The binder covers a mixed surface on its target, a type II toxin-antitoxin system RelE/ParE family toxin from Pantoea. A target helix presents aliphatic and aromatic side chains, neighbouring strands offer backbone for hydrogen bonding, and charged groups, mostly acidic, dot the site. All structures and outcomes described here come from computation rather than measurement.

Target sequence: MAVRVFIEKGYNKDRKKSQITDTQLYLLAEDVIANPHRGALGGGVYKRRIELSSGTSGGARTVIFYHHDDNVFYYDGWEKNQVGQSGQEIPPDLLSAYKIQSKVYKNQTVKQRTIDIKSKDLVEIILTKPENTDG

Starting minibinder, 71 residues: MEEKLEKLLEFARKYGKFRIDAYKVLKRLEEENEENEILLEIIKELKDVLMKMAARIYKMVEEYLEEEEEE

The binder uses two helices. On the first, Ile20 rests against target Tyr75, Leu94 and Tyr98, while binder Arg13, Lys17 and Lys24 pair with acidic groups. The second lies along the target from Asp93 to Asn107. Every replacement is made in the binder, and each variant is compared with the working design, the best so far.

## Variant 1: positions 12, 20 and 54

Changing Ala12 to Ser, Ile20 to Pro and Ala54 to Gly gives a variant that ranks lower and is set aside. No reliable binding pose emerges. Proline and glycine both tend to destabilize helices, and removing Ile20 sacrifices a hydrophobic contact, so several causes are plausible.

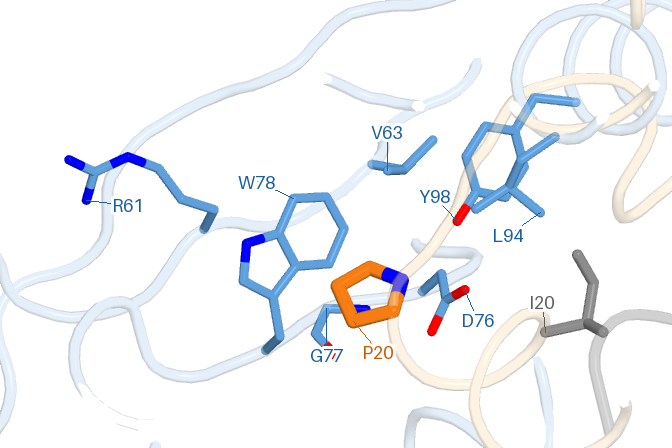
Ile20 to Pro, overlaid on the earlier pose near target Leu94 and Tyr98, with the old side chain gray, the new one orange and target residues blue. These views use one predicted model apiece and draw its polar contacts as dashes; the description keeps to bonds found in a majority of the models.

## Variant 2: positions 12, 16 and 20

Ala12 to Tyr, Gly16 to Tyr and Ile20 to Leu together come out behind in the prediction and are dropped. Again the binder cannot be placed with confidence. Its small residues at 12 and 16 already graze target Gln101, so two aromatic rings may not fit.

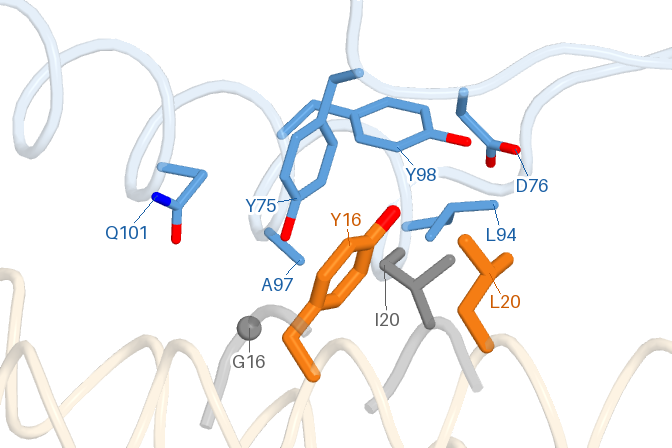
Ile20 to Leu and Gly16 to Tyr, with target Tyr75, Tyr98 and Gln101.

## Variant 3: position 17

Lys17 to Arg is predicted to be harmless, but brings no gain and is not kept. Both side chains form a salt bridge with target Glu8. Arginine adds packing and another hydrogen bond with target Tyr75, apparently too little to matter here.

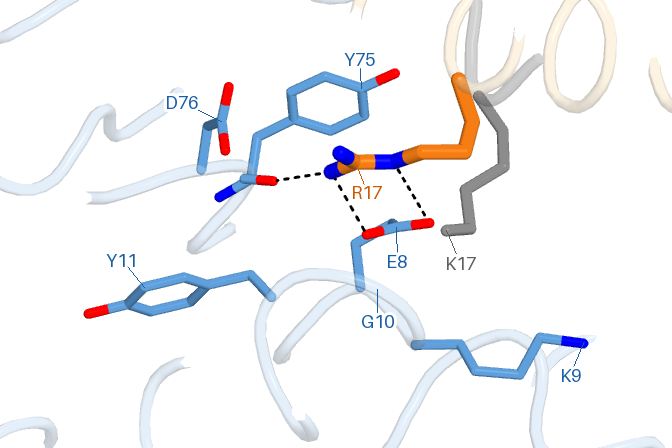
Lys17 to Arg, with target Glu8 and Tyr75.

## Variant 4: position 58

Tyr58 to Asp ranks higher and enters the working design. On the second helix, tyrosine lies against target Ile100 and Lys103, whereas aspartate touches only Ile100. A negative charge may suit the nearby lysine, although this model shows no salt bridge between them.

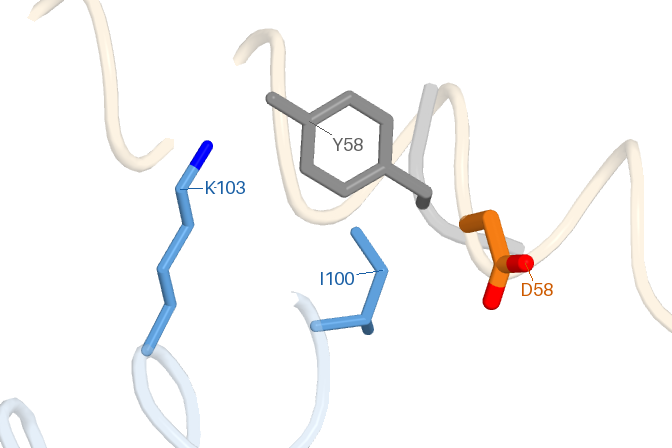
Tyr58 to Asp, with target Ile100 and Lys103.

## Variant 5: positions 19 and 24

Arg19 to Leu with Lys24 to Gln leaves the ranking about level, and neither is adopted. Leucine only brushes target Ala97, where arginine made firmer contact, and glutamine gives up the salt bridge to target Asp76. That bridge may be dispensable, unless the two replacements offset each other.

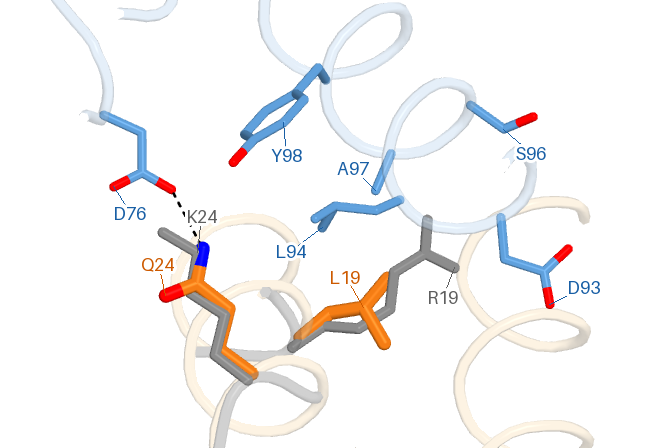
Lys24 to Gln and Arg19 to Leu, with target Asp76 and Ala97.

## Variant 6: positions 17 and 19

With Lys17 to Arg and Arg19 to Tyr, the variant comes out far ahead in the prediction, and both carry forward. Arg17 maintains the links to target Glu8 and Tyr75, while Tyr19 takes over the contact with target Ala97. An aromatic ring may cover that methyl group better than a flexible, charged chain. Since Arg17 alone made no difference earlier, the gain probably comes from Tyr19 or the combination.

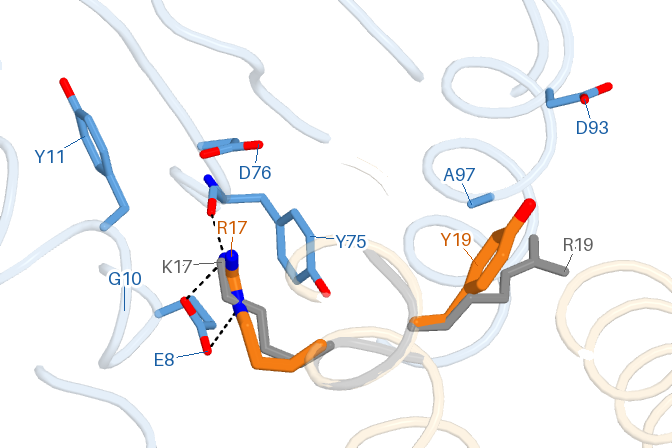
Lys17 to Arg and Arg19 to Tyr, with target Glu8, Tyr75 and Ala97.

## Variant 7: positions 6 and 12

The pairing of Glu6 to Arg and Ala12 to Met ranks far lower and is discarded. Glu6 lies against target Thr109, but Arg6 brings a positive charge near target Lys111. Met12 adds contact with target Val104, while binder Leu65 loses target Asn107. Repulsion, crowding or both could be responsible.

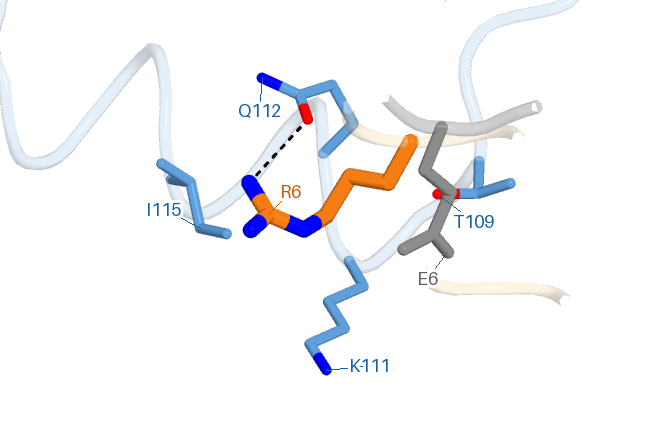
Glu6 to Arg, with target Thr109, Lys111 and Gln112.

## Variant 8: position 58

Asp58 to Met is predicted to be harmful, so aspartate stays. In the current working design, Asp58 forms a salt bridge with target Lys103. Methionine touches target Ile100 and Lys103 but cannot pair with the charge, suggesting that charge matters more here than hydrophobic bulk.

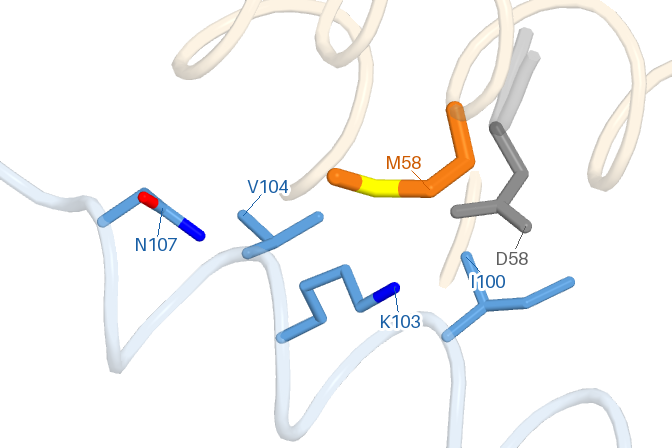
Asp58 to Met, with target Ile100 and Lys103.

## Variant 9: positions 17, 19 and 54

Arg17 to His, Tyr19 to His and Ala54 to Gln jointly rank lower, leaving the working design unchanged. His17 trades the salt bridge to target Glu8 for a hydrogen bond and loses target Tyr75, while His19 scarcely reaches target Ala97. These losses appear to outweigh the new contacts of Gln54 with target Ala97 and Ile100.

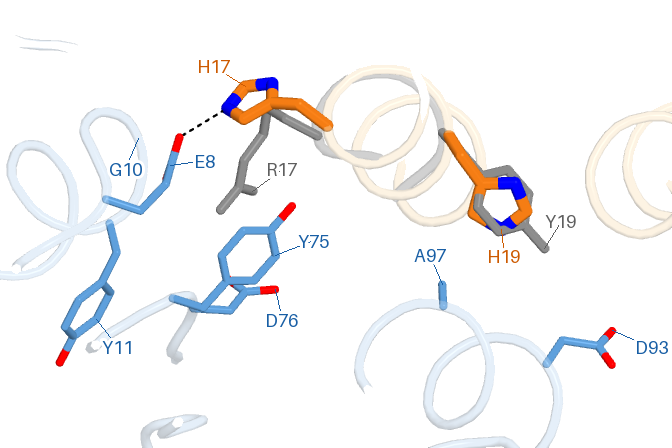
Arg17 to His and Tyr19 to His, with target Glu8, Tyr75 and Ala97.

## Variant 10: positions 51 and 62

Met51 to Asn combined with Glu62 to Asp is predicted to be helpful, and both are kept. Where methionine merely leans on target Asp93, asparagine donates a hydrogen bond, plausibly a better match for a carboxylate. Asp62 preserves the salt bridge to target Lys103. Binder Tyr23 and Gly16 also gain hydrogen bonds, to target Asp93 and Tyr75 respectively. Neither replacement can be credited alone.

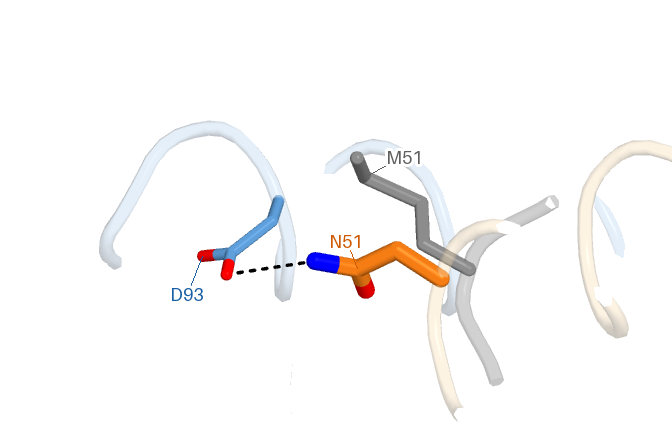
Met51 to Asn, with target Asp93.

## Variant 11: positions 47, 69 and 71

The variant carrying Lys47 to Ile, Glu69 to Ala and Glu71 to Gln ranks higher and becomes the working design. Position 47 only skims target Asp93 before and after, and the other two, at the binder's C-terminal end, make no lasting target contact. The contacts do not explain this gain.

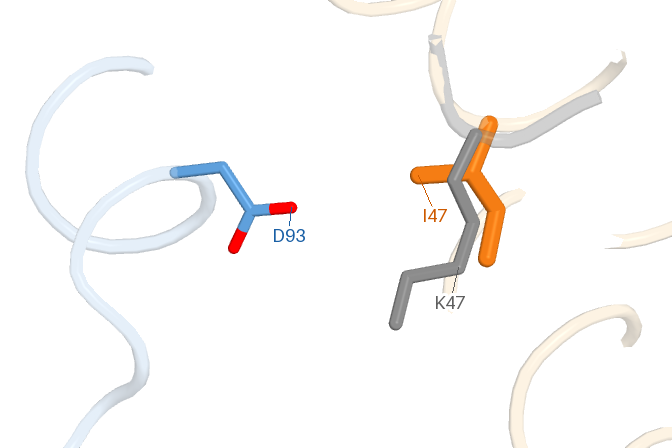
Lys47 to Ile, with target Asp93.

## Variant 12: positions 58 and 65

Asp58 to Val and Leu65 to Val come out far behind in the prediction and are rejected. Val58 still meets target Ile100 but cannot bridge to target Lys103. Leu65 spans target Lys103 and Asn107, whereas the shorter valine hardly reaches the latter. Valine's modest helix propensity may add to the cost.

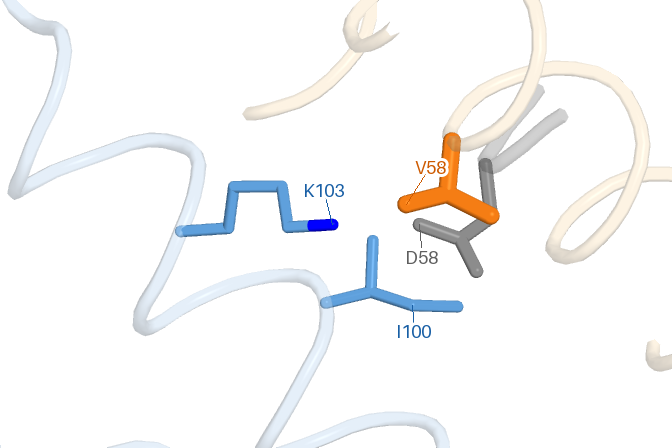
Asp58 to Val, with target Ile100 and Lys103.

## Variant 13: position 31

Glu31 to Lys ranks about the same and is not retained. Neither side chain makes a persistent target contact from this first-helix position, which probably explains why reversing the charge is tolerated.

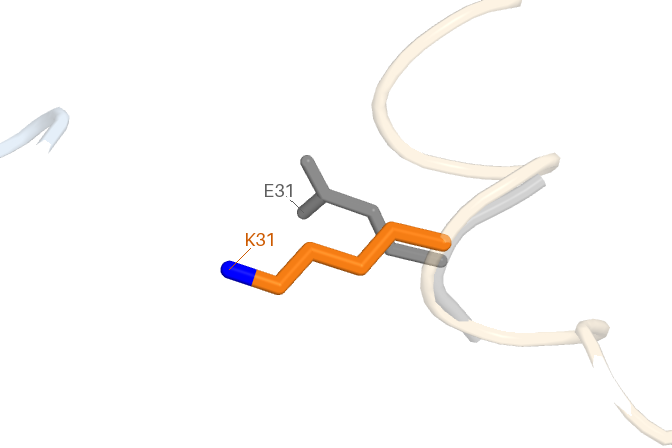
Glu31 to Lys, with no target residue near enough to draw.

## Variant 14: positions 6 and 12

Together, Glu6 to Lys and Ala12 to Asn are predicted to be very harmful, and the working design stands. Lys6 gives up target Thr109 and sits near the like charge of target Lys111. Asn12 keeps the backbone hydrogen bond to target Gln101, but binder Leu9 loses target Val104 and Asn107. As in variant 7, a positive charge at 6 accompanies a larger residue at 12, so their effects cannot be separated.

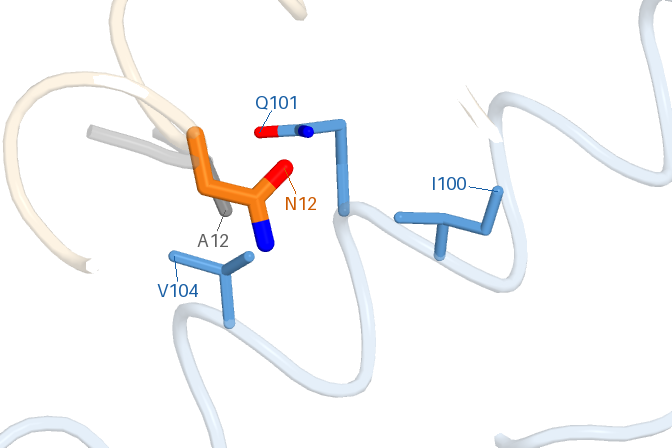
Ala12 to Asn, with target Ile100, Gln101 and Val104.

## Variant 15: positions 54 and 61

The ranking hardly moves with Ala54 to Gln and Val61 to Ile, so neither carries forward. The larger side chains turn glancing contacts with target Ile100 and Lys103 into closer packing, while binder Tyr23 loses its hydrogen bond to target Asp93. The changes may cancel.

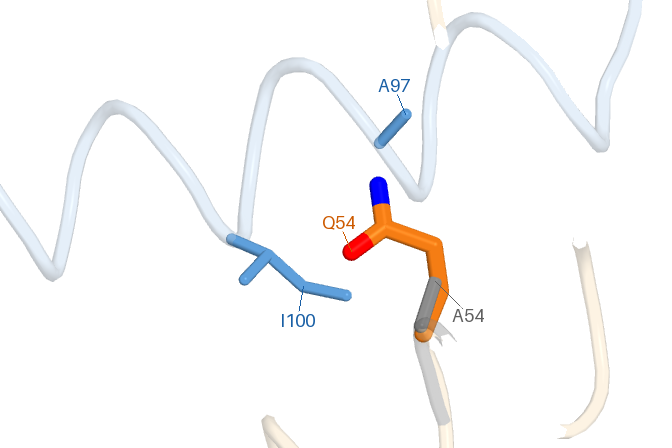
Ala54 to Gln, with target Ala97 and Ile100.

## Variant 16: positions 9 and 24

Leu9 to Arg with Lys24 to Pro ranks far lower and is discarded. Arginine largely forfeits leucine's fit against target Val104 and Asn107. Proline removes the salt bridge to target Asp76 and probably distorts the first helix. Losing that bridge was tolerated in variant 5, so lost packing or helix distortion is the likelier cause.

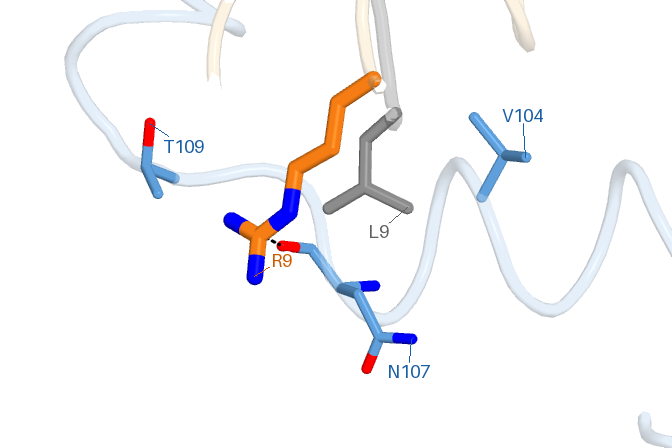
Leu9 to Arg, with target Val104, Asn107 and Thr109.

## The resulting design

Variant 11 is the best overall and ranks far higher than the start. It carries Lys17 to Arg, Arg19 to Tyr, Lys47 to Ile, Met51 to Asn, Tyr58 to Asp, Glu62 to Asp, Glu69 to Ala and Glu71 to Gln, and its interface is predicted with confidence.

Final sequence: MEEKLEKLLEFARKYGRFYIDAYKVLKRLEEENEENEILLEIIKELIDVLNKMAARIDKMVDEYLEEEAEQ

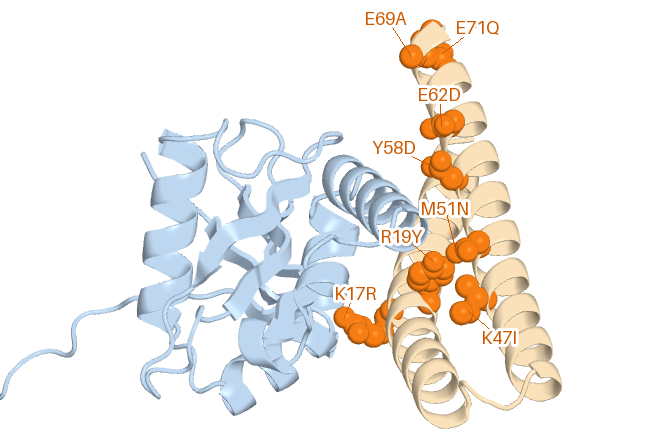
The whole final complex, with the target pale blue, the binder pale orange and side chains that differ from the start as orange spheres.

On the binder's first helix, the predictions favor a mix of nonpolar packing and positive charge. Leu9 covers target Val104, Tyr19 covers target Ala97, and Ile20 meets target Tyr75 and Tyr98. A long basic side chain at 17 reaches target Glu8, and Arg13, never varied, pairs with target Asp116 and Asp121.

On the second helix, they favor a design with a hydrogen-bond donor at 51 for target Asp93, acidic residues at 58 and 62 for target Lys103, and leucine at 65 against target Asn107. Asp58 has the most direct support, since the other positions changed only in combinations.

The predictions disfavor proline within the first helix, positive charge at 6 combined with a larger residue at 12, bulky rings at 12 and 16, histidines at 17 and 19, and hydrophobic replacements at 58.